How can a nanobody grip a surface where greasy and aromatic side chains lie among acidic ones? Covering the former releases water, but burying the latter is costly unless they find polar partners. The target posing this problem is a bacterial glutaredoxin. All structures and binding changes here are computed, and none has been checked by experiment.

Target sequence: MTPPQSRGIIWHTPAGYIEEVAVGLLSAEDREYLAREFQEKLKAEVVLHFFRDGDEASEVTQQILEELEGLDPRITVRRHSFPQDEDSVKRFAIDKAPAIVVARVDRDFGIRFYGMPTGYEFSSLVEDVIDVSRGEVDLPRDVLEELQELDSDVHIQVFVTPACPYCPRAVRTAHKFAMASDRITADMVMATDFNDLSTRYGITAVPHMVVNETTNFIGTLPEQQFLAEVLKGARSEPE

Starting nanobody: EVQLVESGGGVVQPGGSLRLSCVASRIPLRGHAMAWYRQTPGNQRDWLATIFPFFMILYADSVKGRFTVSRDNAKNTVYLQMNSLRPEDTALYYCRDEENGYWGQGTLVTVSS

Modelled complex:
Amino acid sequence: MTPPQSRGIIWHTPAGYIEEVAVGLLSAEDREYLAREFQEKLKAEVVLHFFRDGDEASEVTQQILEELEGLDPRITVRRHSFPQDEDSVKRFAIDKAPAIVVARVDRDFGIRFYGMPTGYEFSSLVEDVIDVSRGEVDLPRDVLEELQELDSDVHIQVFVTPACPYCPRAVRTAHKFAMASDRITADMVMATDFNDLSTRYGITAVPHMVVNETTNFIGTLPEQQFLAEVLKGARSEPE
Amino acid sequence: EVQLVESGGGVVQPGGSLRLSCVASRIPLRGHAMAWYRQTPGNQRDWLATIFPFFMILYADSVKGRFTVSRDNAKNTVYLQMNSLRPEDTALYYCRDEENGYWGQGTLVTVSS
């Protein structure tokens, strides 16, 4: 296997070198660190709607979420069977598993994770829990104003891999946009867990953003430039 | 200037154990994926294992079950525990910061009877 690239270009995991993802328990140090962060920062209860099937990726994701739930009583995991729990699957518009919806009891912000939130993306999940609990996002005022003026629905898919160090910035930016606008749904998509979908969109480097299933851009961008690319995708007419 | 410094290499008999250390300076280890590689003369560097900021550790098949990676964020250090060593484990061992692409200078492990 070739080492991961530092600029967000991926190498697909080759057979023969990485045949097992070893997911361990949080270390005592990490558990204390995260518990303190949550104790200090969480406000409202966060509900993690977890959609699972019978596959190993769902088992790994369940273990991760159980660890997270145990860190603070304001974090609750609600499990749903995919695709059998049809009402929940339809309500949250879930189309693949494992899936995580990061929500408040009374509000879905449009934040989704598809696939195992491993590697660098566990940090994305932690930060999203904090943002959702607090109900606030750290975005420049001009970006917030433009997001409030959206007049059409926007779906952002951010394709990532676990080893991509630049990918969390893109995931977090998209998720902040979803929090700031009821018209935006934003997905982290773990490309290594959804090979057919990744092939359909021609994913060869990460982070790779797909807007409204048609418009693409690749790489890390400052928030204003990220928004400009999203708006191009939102304005483009399907052919 | 960012530095990664490996240590703990040496000569050991087959079946023996060694623990390698990789100390990072000028960057915090916390939040970075760190990896171990090894190289024999005339060959490319072979990936052995990667430890991510949380939960996830990946191992190459050739070392799974014999090698263990761990980290100590307070000491800014990553470890490679090598057990049941074999002559084919003889190599120069490197750590790498996978986020930034920095390499250490390597530490030599020789496994011979």
């Amino acid at each position: 296997m070739t080492p991961p690239q530092s600029r967000g270009i991926i190498w697909h995991t080759p057979a023969g070198y990485i045949e097992e993802v070893a997911v361990g328990l949080l270390s005592a140090e990490d558990r204390e660190y995260l518990a303190r962060e949550f104790q200090e920062k969480l406000k409202a209860e966060v509900v993690l709607h977890f959609f699972r099937d019978g596959d190993e990726a769902s088992e790994v994701t369940q273990q991760i979420l159980e660890e997270l739930e145990g860190l603070d009583p304001r974090i609750t995991v609600r499990r749903h069977s995919f695709p059998q729990d049809e009402d929940s699957v339809k309500r949250f518009a879930i189309d693949k598993a494992p899936a995580i919806v990061v929500a408040r009891v009374d509000r879905d912000f449009g934040i989704r994770f598809y696939g195992m939130p491993t590697g660098y993306e566990f940090s994305s999940l932690v930060e999203d829990v904090i943002d959702v609990s607090r109900g606030e996002v750290d975005l420049p005022r001009d970006v917030l104003e433009e997001l409030q003026e959206l007049d059409s629905d926007v779906h952002i898919q951010v394709f990532v891999t676990p080893a991509c160090p630049y990918c969390p910035r893109a995931v977090r930016t998209a998720h902040k946009f979803a929090m700031a606008s009821d018209r935006i749904t934003a997905d982290m998509v773990m490309a290594t867990d959804f090979n057919d979908l990744s092939t359909r969109y021609g994913i060869t480097a990460v982070p790779h953003m797909v807007v409204n299933e048609t418009t693409n851009f690749i790489g890390t961008l400052p928030e204003q430039q990220f928004l400009a690319e999203v708006l191009k995708g939102a304005r483009s007419e399907p052919e | 200037e960012v530095q990664l410094v490996e240590s703990g290499g040496g000569v050991v008999q087959p079946g023996g154990s060694l623990r390698l250390s990789c100390v990072a300076s000028r960057i915090p280890l916390r939040g970075h994926a760190m990896a171990w590689y090894r190289q024999t003369p005339g060959n490319q560097r072979d990936w052995l294992a990667t430890i991510f900021p949380f939960f996830m550790i990946l191992y190459a098949d050739s070392v799974k079950g014999r090698f263990t990676v761990s980290r100590d964020n307070a000491k800014n250090t990553v470890y490679l525990q090598m057990n049941s060593l074999r002559p084919e484990d003889t190599a120069l061992y490197y750590c790498r910061d996978e986020e930034n692409g920095y390499w250490g200078q390597g530490t030599l492990v020789t496994v011979s009877s």

Residues are numbered sequentially along each chain, without an antibody scheme. Every swap is made in the binder, and each mutant is built on and compared with the best design so far, the incumbent.

The starting design has no reliable docked position, so its contacts are unknown. What does p.Phe52Thr do in the CDR2 loop?

Prediction: The modelled interface improves, making this the incumbent. Thr52 settles against target Gly119, Pro162 and Ala163, where a small side chain probably fits more easily than a ring.

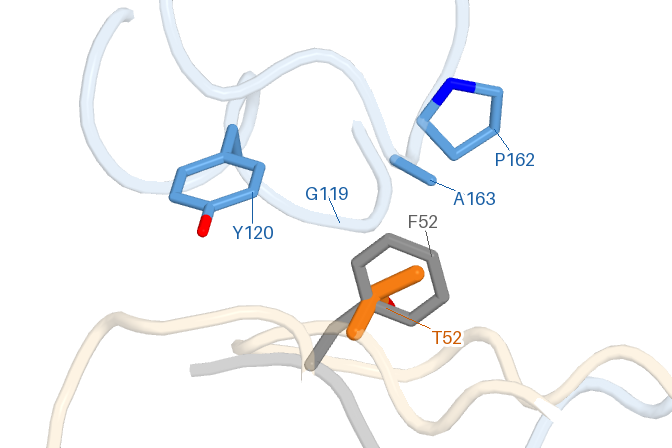
The p.Phe52Thr swap (old side chain gray, new orange) beside target Gly119, Tyr120, Pro162 and Ala163 (blue). These views use one predicted model apiece and draw its polar contacts as dashes; some don't hold up in repeat predictions, and the text doesn't count them.

Binder Phe54 touches target Leu26 and Phe122 and shares a backbone hydrogen bond with Gly119, while Met56 meets target Glu19, Val21, Thr118 and Pro162. How does p.Phe54Tyr with p.Met56Tyr fare?

Prediction: The pair is predicted to boost binding, and both swaps are kept. Those contacts persist, while Tyr54 also reaches target Asp30 and Tyr56 hydrogen-bonds to target Glu19. Rings with polar tips plausibly suit this mixed surface, though neither swap can be credited alone.

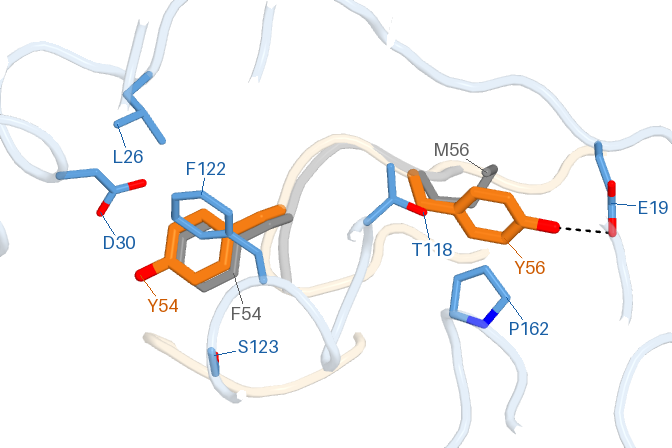
Swaps p.Phe54Tyr and p.Met56Tyr among target Glu19, Leu26, Asp30 and Phe122.

In CDR1, Ala33 rests against target Tyr120 and hydrogen-bonds to it through the binder backbone. What follows from p.Ala33Leu?

Prediction: This mutant is expected to be a far weaker binder and is dropped. It no longer docks convincingly, suggesting too little room for leucine.

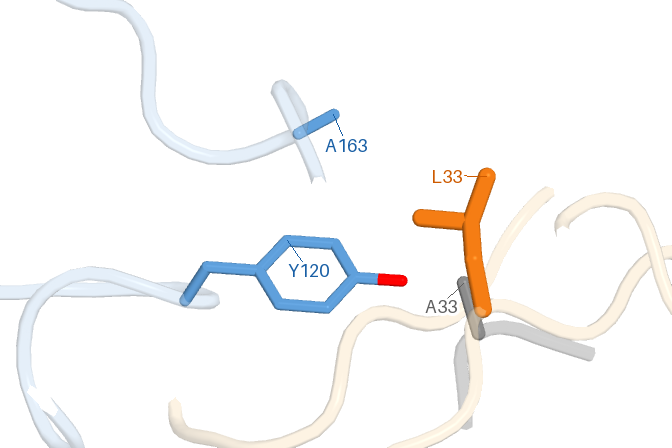
Position 33 with p.Ala33Leu, near target Tyr120 and Ala163.

What if the same alanine, against target Tyr120, undergoes p.Ala33Gly?

Prediction: The mutant is predicted to bind more tightly and becomes the incumbent. Gly33 only grazes Tyr120, but binder Thr52 now meets that residue, and binder Lys64 forms a salt bridge with target Glu20. Removing the methyl group may let neighbouring residues settle.

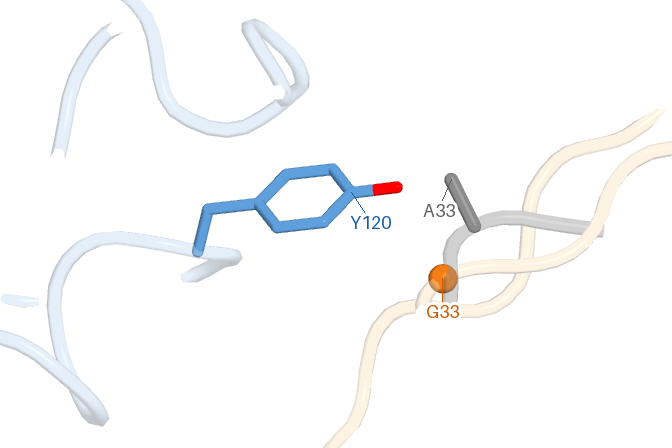
The p.Ala33Gly swap next to target Tyr120.

Binder Thr52 now contacts target Gly119 and Tyr120, and Leu58 lies along target Tyr17, Ile18 and Glu19. What comes of p.Thr52Phe plus p.Leu58Met?

Prediction: The modelled interface deteriorates, so the incumbent stays. Phe52 adds target Pro162 and Ala163, while Met58 retains only Tyr17. Binder Tyr56 loses Pro162 and its Glu19 hydrogen bond, perhaps displaced by the new ring.

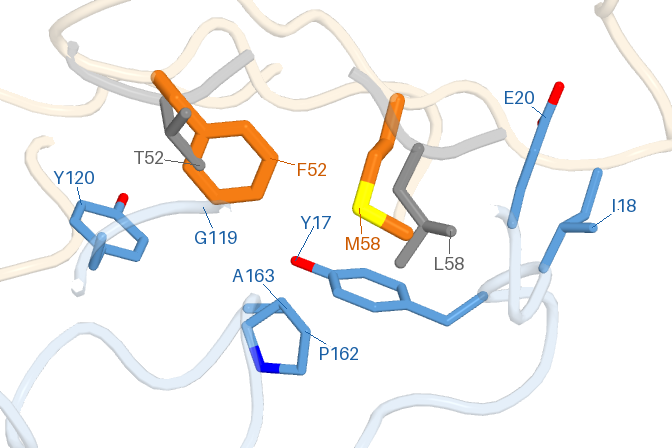
Swaps p.Thr52Phe and p.Leu58Met with target Tyr17, Ile18, Tyr120 and Pro162.

Binder Tyr56 hydrogen-bonds to target Glu19 and covers Val21, Thr118, Gly119 and Pro162; Asn100, in CDR3, just brushes target Pro3. What about p.Tyr56Met with p.Asn100Val?

Prediction: Together they are predicted to diminish binding, and neither is kept. Met56 touches Glu19 and Pro162 without the hydrogen bond, and Val100 finds no lasting partner. Losing the tyrosine is the likelier cause, although it is not isolated.

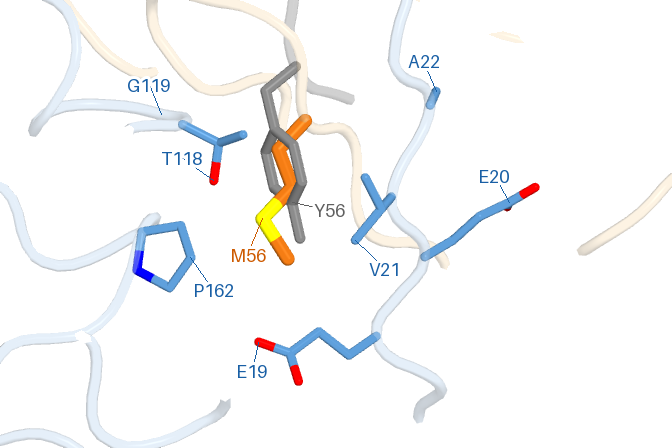
The p.Tyr56Met swap facing target Glu19, Val21, Thr118 and Pro162.

How does p.Thr52Phe behave alone, replacing the threonine beside target Gly119 and Tyr120?

Prediction: This mutant is predicted to bind far more weakly and is discarded. Phe52 again reaches target Pro162 and Ala163, but the nanobody shifts, costing its Tyr56 the hydrogen bond to target Glu19 and its Trp47 the contact with target Tyr17. Bulk here apparently disrupts the fit elsewhere.

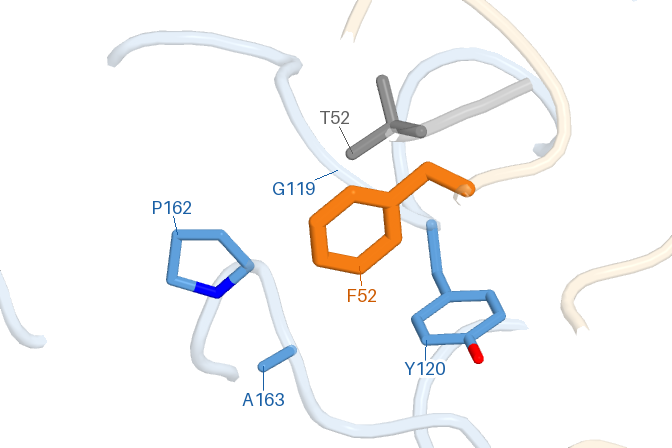
Position 52 with p.Thr52Phe, amid target Gly119, Tyr120, Pro162 and Ala163.

And p.Leu58Met alone, where leucine lines the target strand from Tyr17 to Glu19?

Prediction: Predicted binding is essentially unchanged, and the incumbent stands. Met58 keeps target Tyr17 and trades the other strand contacts for Ala163, seemingly an even exchange.

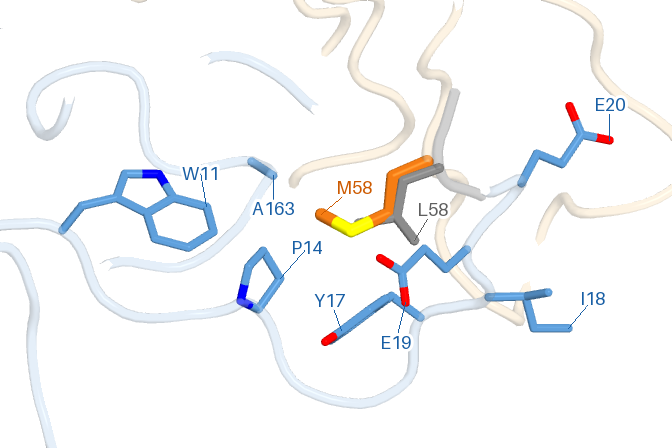
The p.Leu58Met swap alongside target Tyr17, Ile18, Glu19 and Ala163.

Binder Pro53 leans on target Tyr120, which Thr52 touches along with target Gly119. What happens with p.Thr52Phe and p.Pro53Met?

Prediction: The modelled interface deteriorates sharply, and the pair is rejected. Phe52 adds target Pro162 and Ala163 and Met53 adds target Ser123, but binder Tyr54 leaves target Leu26. Phe52 alone is similarly damaging, so the methionine's share is unclear.

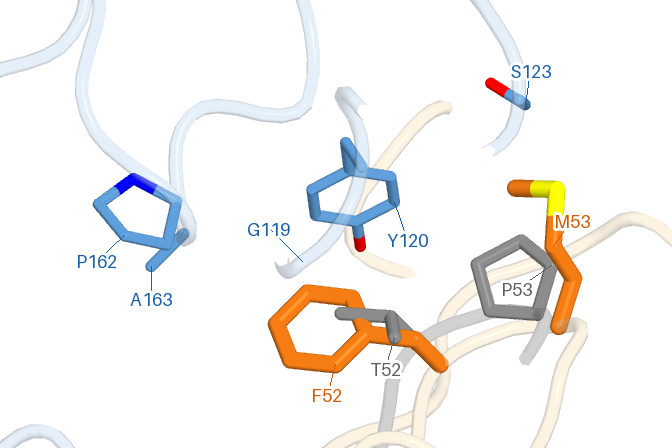
Swaps p.Thr52Phe and p.Pro53Met near target Tyr120, Ser123 and Pro162.

Binder Phe55 nestles among target Leu26, Ile64 and Phe122. What is the effect of p.Phe55Gly?

Prediction: A weaker binder is expected, so phenylalanine stays. Gly55 merely skims target Leu25, Leu26 and Asp30, and the nanobody moves, probably because nothing fills the place of its hydrophobic anchor.

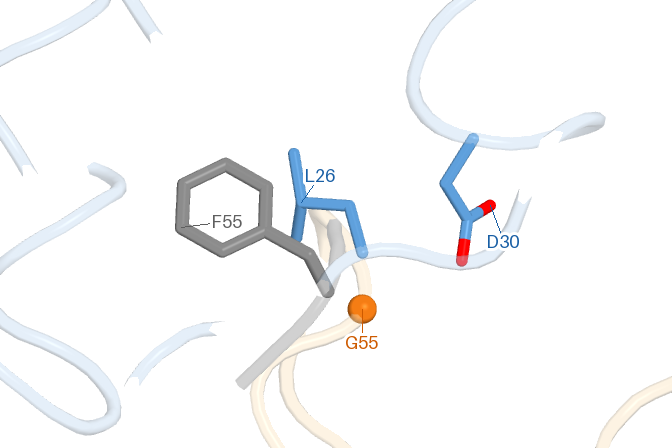
The p.Phe55Gly swap by target Leu26 and Asp30, with the old binder overlaid on the new pose.

Next door, binder Tyr54 contacts target Leu26, Asp30, Leu34 and Phe122. How does p.Tyr54Leu compare?

Prediction: The swap is predicted to diminish binding greatly and is not kept. In a shifted complex, Leu54 meets target Phe122, Ser123 and Val126, while binder Phe55 loses target Ile64 and Phe122. Leucine may be too short to span the tyrosine's site.

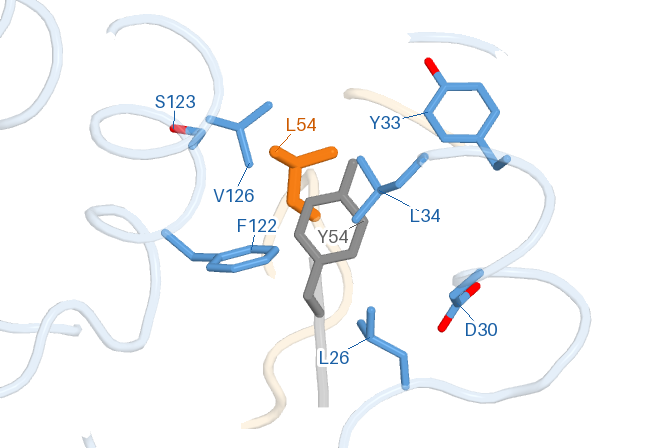
The p.Tyr54Leu swap among target Leu26, Asp30, Phe122, Ser123 and Val126.

Binder Asn100 makes glancing contact with target Pro3. What does p.Asn100Thr do?

Prediction: The modelled interface is about as good as before, leaving the incumbent in place. Thr100 has no persistent partner, suggesting that this position contributes little.

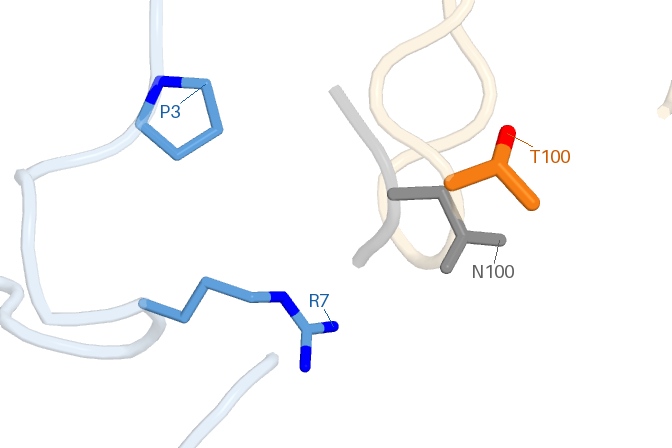
Position 100 with p.Asn100Thr, near target Pro3 and Arg7.

With binder Pro53 on target Tyr120 and Leu58 along target Tyr17 to Glu19, what results from p.Pro53Met plus p.Leu58Met?

Prediction: The mutant is predicted to bind much more weakly and is set aside. The nanobody repositions, bringing Met53 to target Ser123 and Met58 to target Gly119, Tyr120 and Ala163. Binder Arg30 loses its salt bridges to target Glu29 and Asp30. Since Met58 alone is neutral, suspicion falls on losing the proline, which may brace the loop.

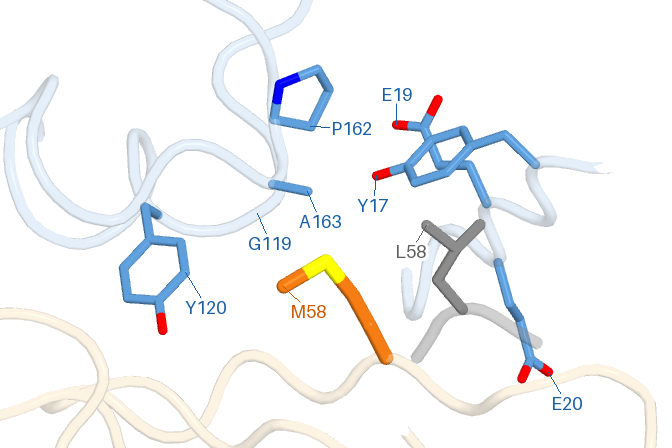
The p.Leu58Met swap with target Tyr17, Gly119, Tyr120 and Ala163.

Binder Phe55 touches target Leu26, Ile64 and Phe122, and Leu58 follows the target's Tyr17 strand. How do p.Phe55Gly and p.Leu58Met combine?

Prediction: A far weaker binder is expected, and the incumbent holds. Gly55 scarcely reaches the target, Met58 spreads to target Tyr120, Pro162 and Ala163, and binder Tyr56 loses its bond to target Glu19. Methionine's flexibility may become a liability once the aromatic anchor is gone.

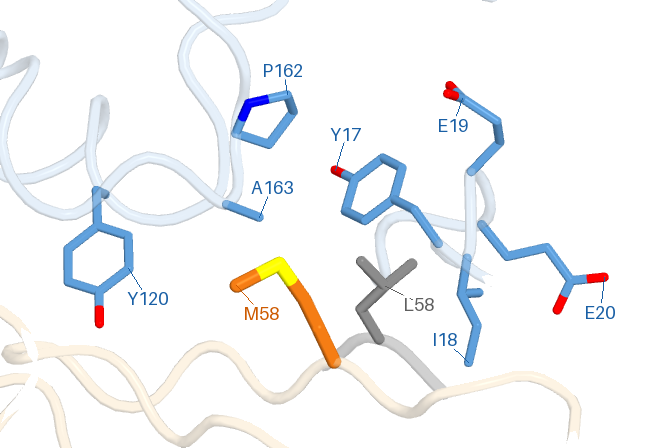
Position 58 with p.Leu58Met, amid target Tyr17, Tyr120, Pro162 and Ala163.

Binder Pro53 and CDR3's Glu99 both touch target Tyr120, and Glu99 also meets target Pro165. What about p.Pro53Met with p.Glu99Asp?

Prediction: The modelled interface deteriorates severely, and the mutant is dropped. No dependable complex emerges, so contacts cannot explain the result, though it matches the other mutants carrying Met53.

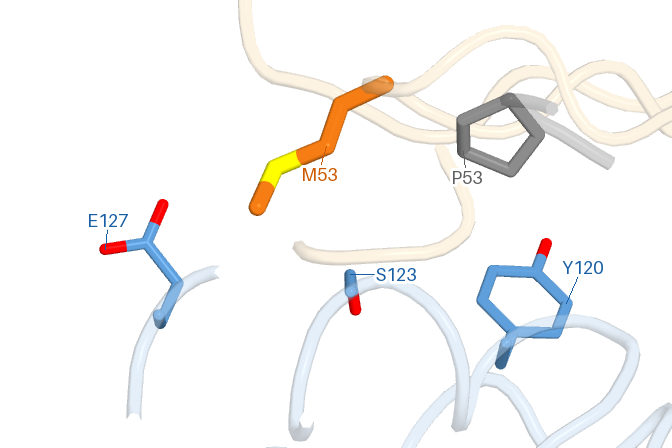
The p.Pro53Met swap near target Tyr120, Ser123 and Glu127.

Binder Leu58 borders target Tyr17 to Glu19, and Glu99 adjoins target Tyr120 and Pro165. What does p.Leu58Met with p.Glu99Asp bring?

Prediction: This pair is predicted to boost binding and gives the new incumbent. Met58 touches only Tyr17, while Asp99 hydrogen-bonds to Tyr120. Backbone hydrogen bonds return from binder Gly33 to target Tyr120 and from binder Tyr54 to target Gly119. Given Met58's neutrality alone, the shorter acid probably helps, though it may need that partner.

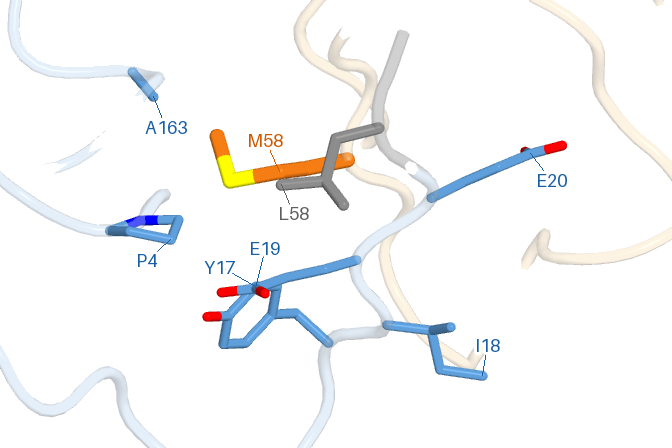
The p.Leu58Met swap beside target Tyr17, Ile18 and Glu19.

In this incumbent, Tyr54 lies against target Leu26, Asp30 and Phe122, its backbone bonded to that of Gly119. How does p.Tyr54Leu fare here?

Prediction: The mutant is predicted to bind far more weakly, so tyrosine stays. No trustworthy docking remains, again suggesting that the ring helps seat CDR2.

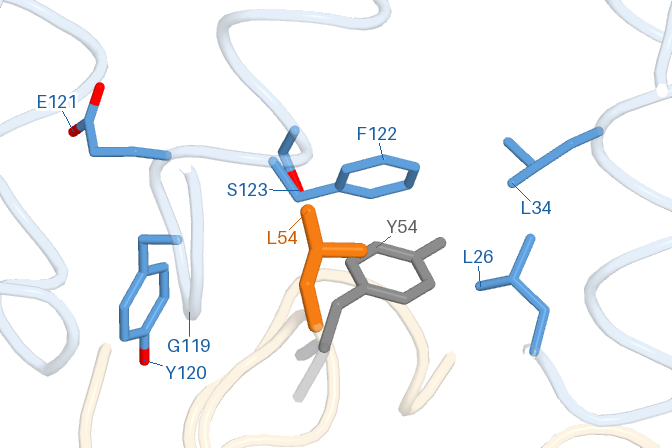
The p.Tyr54Leu mutant overlaid on the earlier pose, with target Leu26, Gly119 and Phe122.

The best design overall carries p.Ala33Gly, p.Phe52Thr, p.Phe54Tyr, p.Met56Tyr, p.Leu58Met and p.Glu99Asp. Its interface is confidently modelled, and it is expected to be a far stronger binder than the start.

Final nanobody: EVQLVESGGGVVQPGGSLRLSCVASRIPLRGHGMAWYRQTPGNQRDWLATITPYFYIMYADSVKGRFTVSRDNAKNTVYLQMNSLRPEDTALYYCRDEDNGYWGQGTLVTVSS

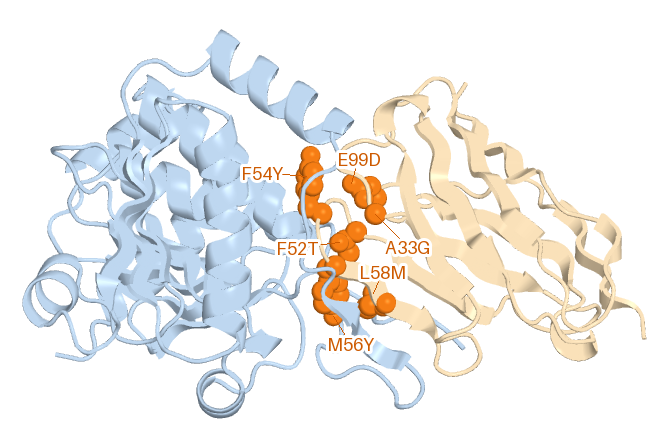
The whole final complex, target pale blue and binder pale orange, with changed side chains as orange spheres.

What, then, does this target want? The predictions favor an interface carried by CDR2, where binder Phe55, Ile57 and Tyr59 pair backbone to backbone with target Ala22, Glu20 and Ile18. They favor a run of aromatic side chains there: Tyr54 where target Leu26 and Phe122 border Asp30, Phe55 in the hydrophobic patch around target Ile64, and Tyr56 hydrogen-bonding to target Glu19.

Around target Tyr120 they favor compact binder residues, namely Gly33, Thr52, Pro53 and, at least alongside Met58, Asp99. Binder Arg30 supplies a positive charge for target Glu29 and Asp30. Binder position 58 accepts leucine or methionine when the rest of the loop is intact, and position 100 accepts asparagine or threonine. The changes to avoid in the binder are bulk at 33 or 52, methionine in place of Pro53, and loss of the rings at 54, 55 and probably 56.